Q: The target is a winged helix-turn-helix transcriptional regulator from an Acidimicrobiia bacterium, possibly just one domain: MVSESKSQHANSVELPMMGDPSAAFGDCVSSLAKVVSVAVEFEMERVDLRPLEFAVMQLFCQQPDWTATQLTKRLSLDPSSMSRVVDQLVNRCLLRRRRSRTDRRVVNLLLTDSGSEIIAEAHTRIISYQADLLKDVSDEELRGFFATGRKVIQNYTDLARDQSQVSG

The starting design is an 88-residue minibinder: QLPTYELVVDDDTGEVTSETNDPNISEVKQDAIEFFAALAKALHQQIKEAKAAGDDEALDSAQLQFYKAQIGYRNMLNFLRQRERARQ

Co-folded model of the target and the binder:
Amino acid sequence: MVSESKSQHANSVELPMMGDPSAAFGDCVSSLAKVVSVAVEFEMERVDLRPLEFAVMQLFCQQPDWTATQLTKRLSLDPSSMSRVVDQLVNRCLLRRRRSRTDRRVVNLLLTDSGSEIIAEAHTRIISYQADLLKDVSDEELRGFFATGRKVIQNYTDLARDQSQVSG
Amino acid sequence: QLPTYELVVDDDTGEVTSETNDPNISEVKQDAIEFFAALAKALHQQIKEAKAAGDDEALDSAQLQFYKAQIGYRNMLNFLRQRERARQ
């Protein structure tokens, strides 16, 4: 009964991608981003860093100490969210606090040795992954990608402004 | 000493400028800089709109994408620099 007809089984199988696939530019971009983000998430899990944790720690490669106010401003994040991620990094012993000797109301944040090791490993993994993803992708192809992206962003901005004016 | 790459957003105007001490800005790096600046500006505008609407989900999403764009900017510019150095 189950295998009585090969054509019956093939006909009953849902094949939406074969029938009439409609691929808009936005769908292509979303699908590509999903494929890439899954692999990036795997690499970040190996160093046990969440994206916001990495973003904060990456700033310490540029400047040896920061206040929470400086970090908040640099990342355009609200103060309560910054306080939570800083507490998490301090509790993980990746950052440490040091009170200013000249103004005791000022608390500086610094990388620990463990934090420095983790951010260096994370940086190495991300660069190696990007090199693999961009194998055989030329500078000219990348320039085309960036230029197209700028035009798409501009068109989006123009459409959003026009919709706001019509809705008013 | 490695170059730094930063996107600086003016909270009042929403204008985005790039800051770097990289002495060698190739054409592909310049295109990357302009792309990420445009992206950050658009995301910053989405943050402002979500705040004005009181839409906490849209705000959280836009803020996440905004700091991901800053990470992506630094990583892409560092990658292009390293690739260019390896070719010399």
């Amino acid at each position: 009964m189950v295998s009585e007809s090969k054509s019956q089984h093939a006909n009953s199988v849902e094949l939406p991608m074969m029938g009439d696939p409609s691929a808009a530019f936005g769908d292509c971009v979303s699908s590509l981003a999903k494929v890439v983000s899954v692999a990036v998430e795997f690499e970040m899990e190996r160093v046990d860093l969440r994206p916001l944790e990495f973003a904060v720690m990456q700033l310490f490669c540029q400047q040896p100490d920061w206040t929470a106010t400086q970090l908040t401003k640099r990342l355009s994040l609200d103060p309560s969210s910054m306080s939570r991620v800083v507490d998490q990094l301090v509790n993980r012993c990746l950052l440490r606090r040091r009170r200013s000797r000249t103004d005791r109301r000022v608390v500086n944040l610094l990388l620990t040795d463990s934090g420095s090791e983790i951010i260096a490993e994370a940086h190495t993994r991300i660069i190696s992954y990007q090199a693999d993803l961009l194998k055989d992708v030329s500078d000219e192809e990348l320039r085309g990608f960036f230029a197209t992206g700028r035009k798409v962003i501009q068109n989006y901005t123009d459409l959003a402004r026009d919709q706001s004016q019509v809705s008013g | 000493q490695l170059p730094t790459y930063e996107l600086v957003v003016d909270d009042d105007t929403g204008e985005v400028t790039s800051e770097t001490n990289d002495p060698n800005i190739s054409e592909v790096k310049q295109d990357a800089i302009e792309f990420f600046a445009a992206l950050a500006k658009a995301l910053h505008q989405q943050i402002k709109e979500a705040k004005a609407a009181g839409d906490d989900e849209a705000l959280d999403s836009a803020q996440l994408q905004f700091y991901k764009a800053q990470i992506g900017y630094r990583n892409m510019l560092n990658f292009l620099r390293q690739r260019e150095r390896a070719r010399q």

Where do they meet?

A: Mostly along target helices. The binder's first helix lies against target R143, F146, R150 and I153. Its second runs from target P51 and Q58 to L134 and D139, while its first strand reaches target Q62 and R74. All structures and outcomes here come from computer predictions, not laboratory measurements.

Q: The first candidate swaps E27Y, I71R and M76Q into the binder. What happens?

A: Binding is predicted to diminish sharply. Originally, E27 pairs with target R143, I71 touches target F54 and A55, and M76 meets target L134 and F146. Putting charged or polar groups against those greasy surfaces may be costly, but the new complex is too uncertain to interpret. The start remains the working design.

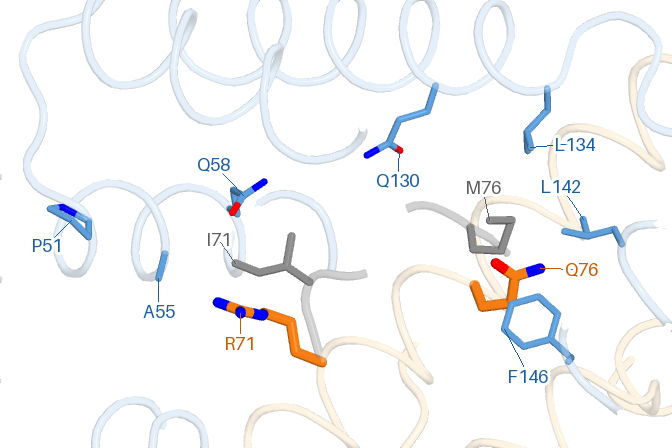
M76Q and I71R near target A55, Q58, L134 and F146, with old side chains gray, new ones orange and target residues blue. In every panel, a dashed line is a polar contact in that particular model; the discussion ignores those that don't recur across predictions.

Q: What about D11L, D31Y and Q63K?

A: Predicted binding hardly moves, so none is kept. Y31 gives up the salt bridge to target R143 but still lies against it and F146, and reaches A147, which may compensate. L11 loses a faint contact with target S76, while K63 settles against that serine.

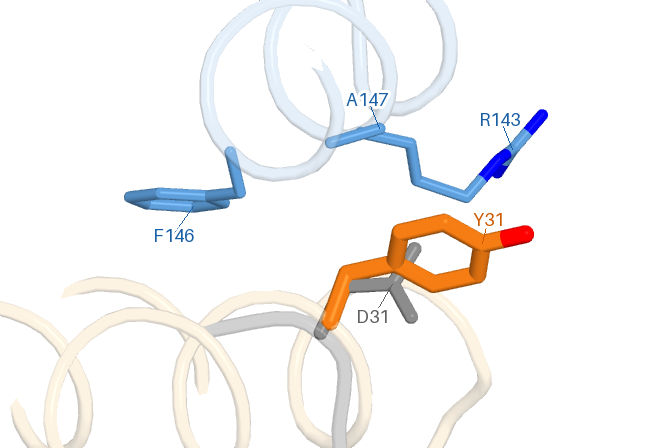
D31Y beside target R143, F146 and A147.

Q: And Q70P, L80A and Q82L?

A: These are predicted to diminish binding greatly and are dropped. P70 loses the hydrogen bond to the backbone of target R74, and proline may distort the binder's second helix. A80 no longer grazes target L142. L82 gains contact with target I127 and A131, but binder N75 loses its hydrogen bond to target Q58.

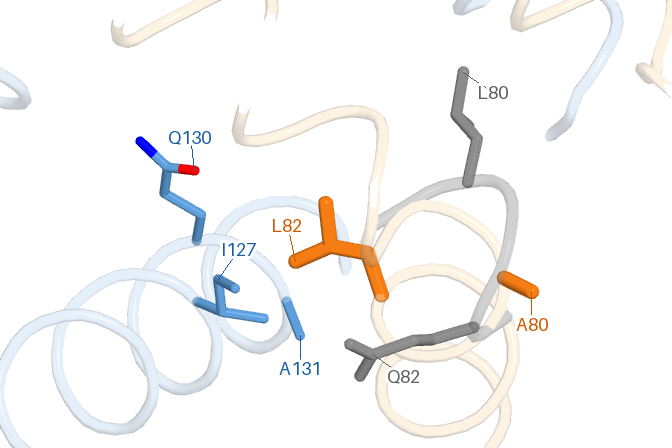
Q82L and L80A near target I127, Q130 and A131, with the old binder overlaid on the new pose.

Q: How do Q70D, F79A and R83M fare?

A: They leave predicted binding about level, and the working design stands. D70 trades the backbone hydrogen bond for a salt bridge with target R74. A79 still touches target Q130 and A131 but not L134. M83 takes up that leucine, giving up arginine's bonds to target V137 and D139. Gains and losses may cancel.

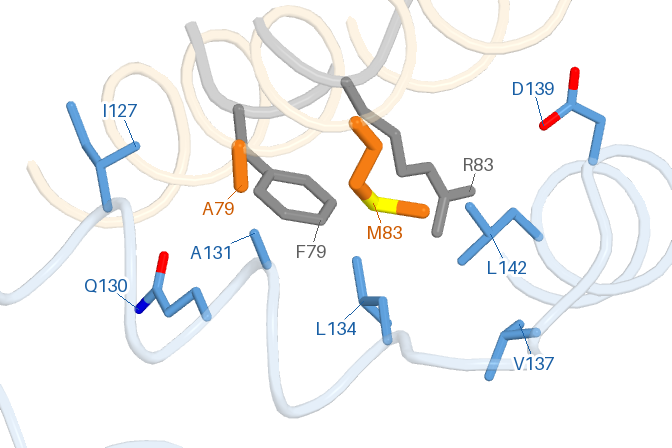
R83M and F79A near target Q130, A131, L134 and D139.

Q: What do D31Q, I71E and F79V do?

A: This candidate is predicted to diminish binding and is set aside. Q31 exchanges the salt bridge with target R143 for a hydrogen bond to R150, and V79 shifts from target L134 toward I127. E71 leaves target F54 and A55 to hydrogen-bond with Q58 and Q62. Both charged replacements for I71 appear in poorer candidates, suggesting a nonpolar preference, though neither comes alone.

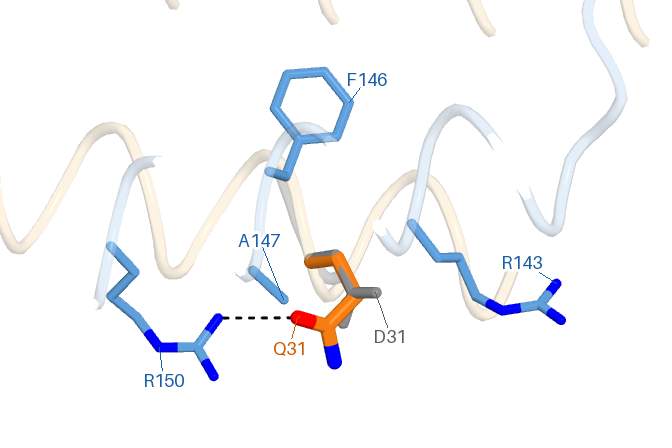
D31Q near target R143, F146 and R150, with the old binder overlaid on the new pose.

Q: Suppose the swaps are T4P, Q70W and L80Q?

A: A steep drop in binding is predicted, so they are discarded. P4 loses target Q62, W70 leans on target L75 instead of bonding to the backbone of target R74, and Q80 leaves target L142. Both candidates replacing L80 fare badly, so it might support the binder's fold, but both also change Q70.

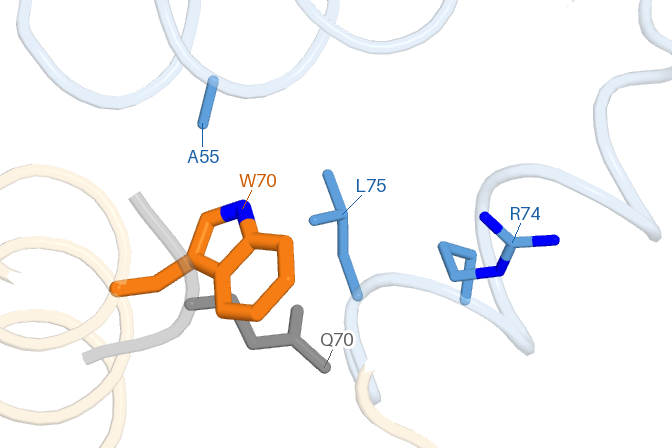
Q70W near target A55, R74 and L75.

Q: What about E34D alone?

A: No real change in binding is predicted, and E34 stays. The shorter aspartate still touches target R150 without forming the salt bridge, which suggests that this pairing contributes little.

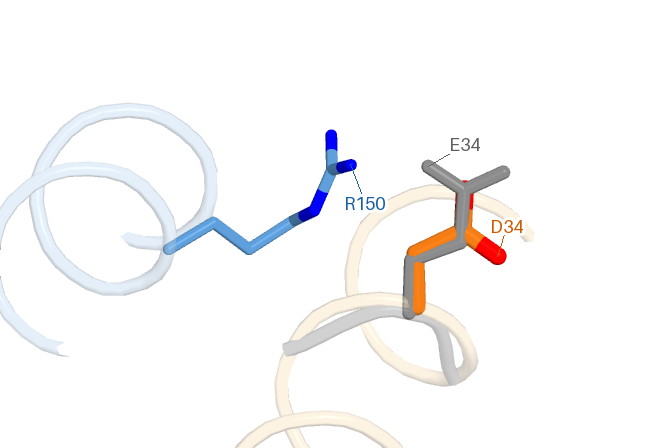
E34D beside target R150.

Q: And D31N, F66E and N75T together?

A: They are predicted to diminish binding and are not kept. N31 touches target R143 but loses the salt bridge and the contact with F146. E66 lets go of target S76. T75 abandons target Q58 and I126, only brushing Q130. Any of these losses could matter.

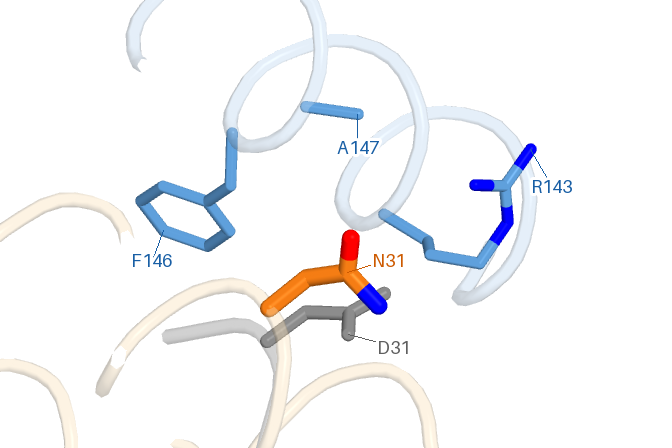
D31N near target R143, F146 and A147.

Q: What comes of E27T, E34Y and Q46L?

A: Predicted binding holds roughly steady, leaving the working design unchanged. T27 and Y34 remain against target R143 and R150, respectively, without salt bridges. L46 cannot hydrogen-bond to target Y156 and only grazes it. These polar links seem dispensable, perhaps because water competes for them.

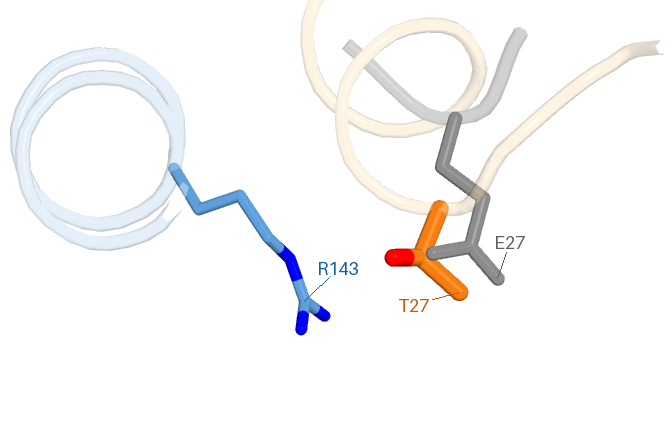
E27T beside target R143.

Q: How about F35M, K68V and R87H?

A: The prediction is diminished binding, so none carries forward. M35 keeps target F146, G149 and R150 but misses I153, which the phenylalanine ring reaches. V68 loses target P51, and H87 loses the salt bridge to target D139. Poorer coverage of the nonpolar patch is a plausible cause, though not isolated.

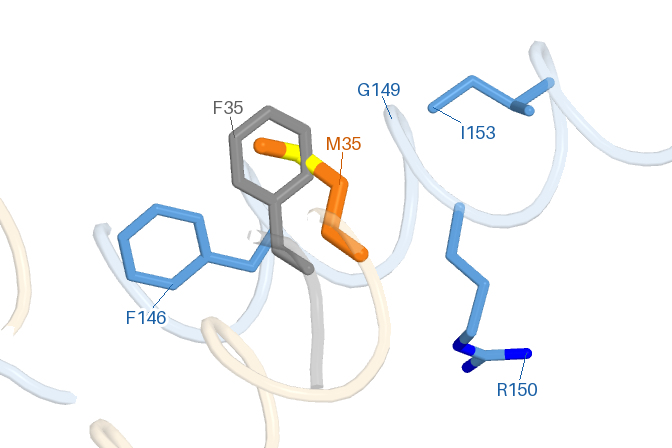
F35M against target F146, G149, R150 and I153.

Q: What does R74D do on the binder?

A: It makes little difference to predicted binding and is not adopted. Arginine rests against target Q58 and hydrogen-bonds to it, while aspartate keeps just the hydrogen bond. The sign of the charge seems unimportant here.

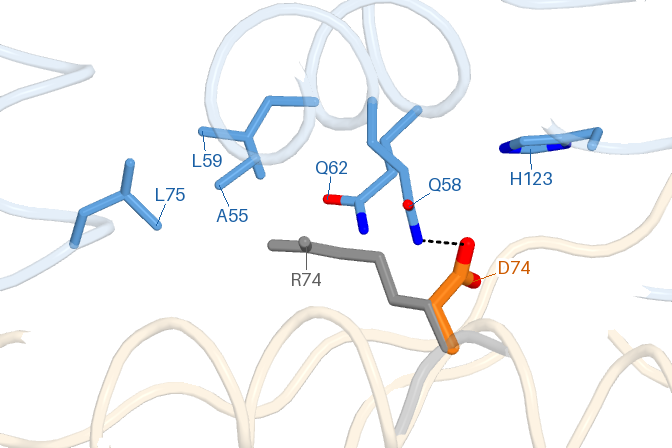
Binder R74D near target Q58, Q62 and H123.

Q: And R74F at the same position?

A: That swap is predicted to boost binding and enters the working design. The ring lies against target Q58 and reaches H123, although both binder 74 and N75 lose their hydrogen bonds to Q58. Since aspartate gives no gain, the benefit probably comes from covering this surface with a broad nonpolar group, rather than from removing the positive charge.

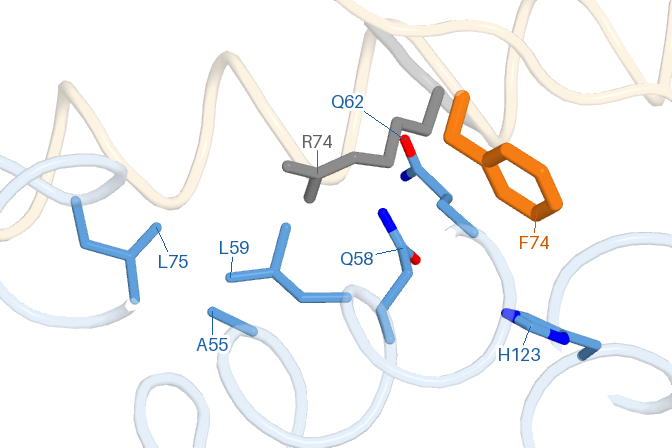
Binder R74F near target Q58, Q62 and H123.

Q: With F74 in place, what do E6D, Y67W and N75D do?

A: Together they are predicted to boost binding further, and all join the working design. Tyrosine 67 touches target P51, L52 and A55. The larger tryptophan leaves P51 but adds target L75 and L77, and its ring NH can explain a new hydrogen bond to the L75 backbone.

Binder D75 keeps asparagine's contact with target I126, adds I127 and hydrogen-bonds to H123. D6 stays against target Q62, gaining a backbone hydrogen bond there and a salt bridge with target R74. Elsewhere, binder Y5 bonds to target Q62, D11 bonds to target S76, and L64 covers target P51. No single swap can take the credit.

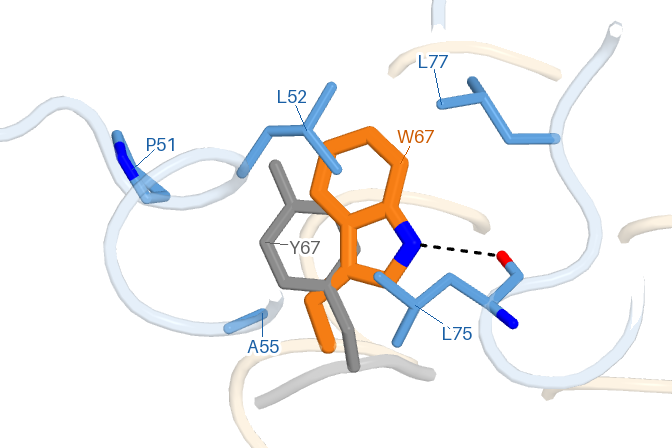
Y67W among target P51, L52, A55, L75 and L77.

Q: What does Y5W do on that background?

A: Binding is predicted to stay much the same, so Y5 remains. Either residue hydrogen-bonds to target Q62 through its backbone, which may explain why the ring matters little.

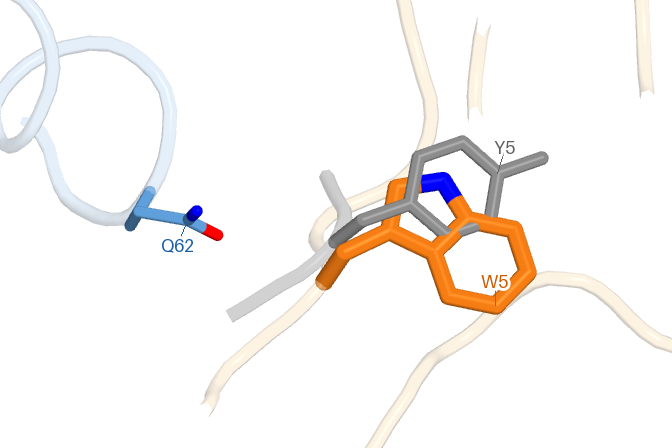
Y5W beside target Q62.

Q: And E34D on this working design?

A: Predicted binding is essentially unchanged, and the swap is left out. D34 again touches target R150 without the salt bridge. Binder V28 slips from target L142 and D75 from target I127, with no evident cost.

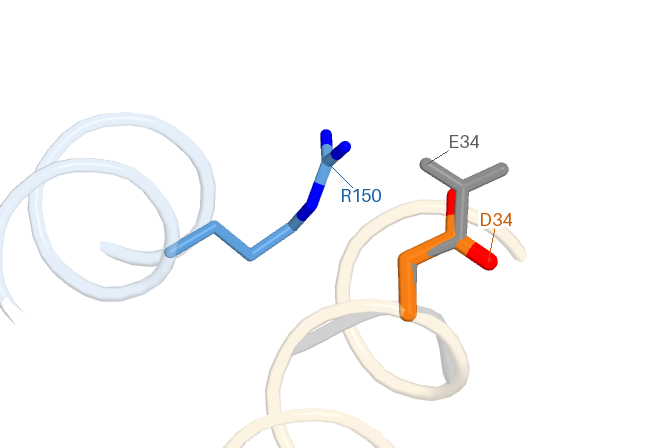
E34D next to target R150.

Q: Which design is best overall?

A: The one carrying E6D, Y67W, R74F and N75D. It is predicted to bind far better than the start, with a confidently modelled interface: QLPTYDLVVDDDTGEVTSETNDPNISEVKQDAIEFFAALAKALHQQIKEAKAAGDDEALDSAQLQFWKAQIGYFDMLNFLRQRERARQ

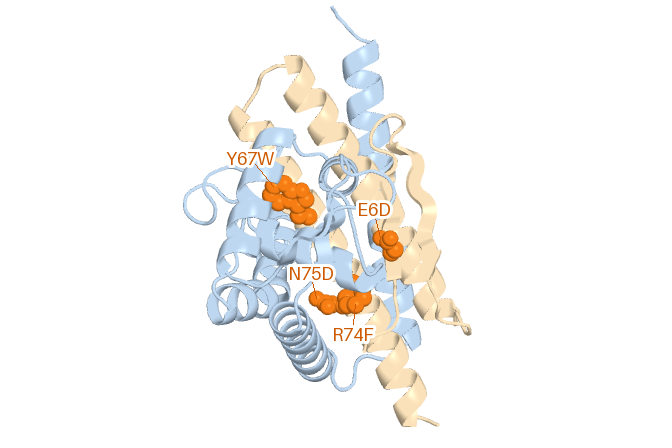
The whole final complex, with the target pale blue, the binder pale orange and the changed side chains as orange spheres.

Q: So what does this target want from a binder?

A: The predictions favor broad nonpolar coverage with well-placed polar partners. The clearest case is an aromatic ring at binder 74, which in the final design lies against target Q58, C61, Q62 and H123. As a group, they also favor tryptophan at 67 among the target's leucines, aspartate at 75 by target H123, and aspartate at 6 by target R74.

On less direct evidence, they favor keeping F35 against target F146 and I153, I71 against target F54 and A55, and M76 against target F146. The salt bridges from binder 27 and 34 appear replaceable. Avoid charge at 71, proline within the second helix, and replacing L80, bearing in mind that these warnings all come from combined swaps.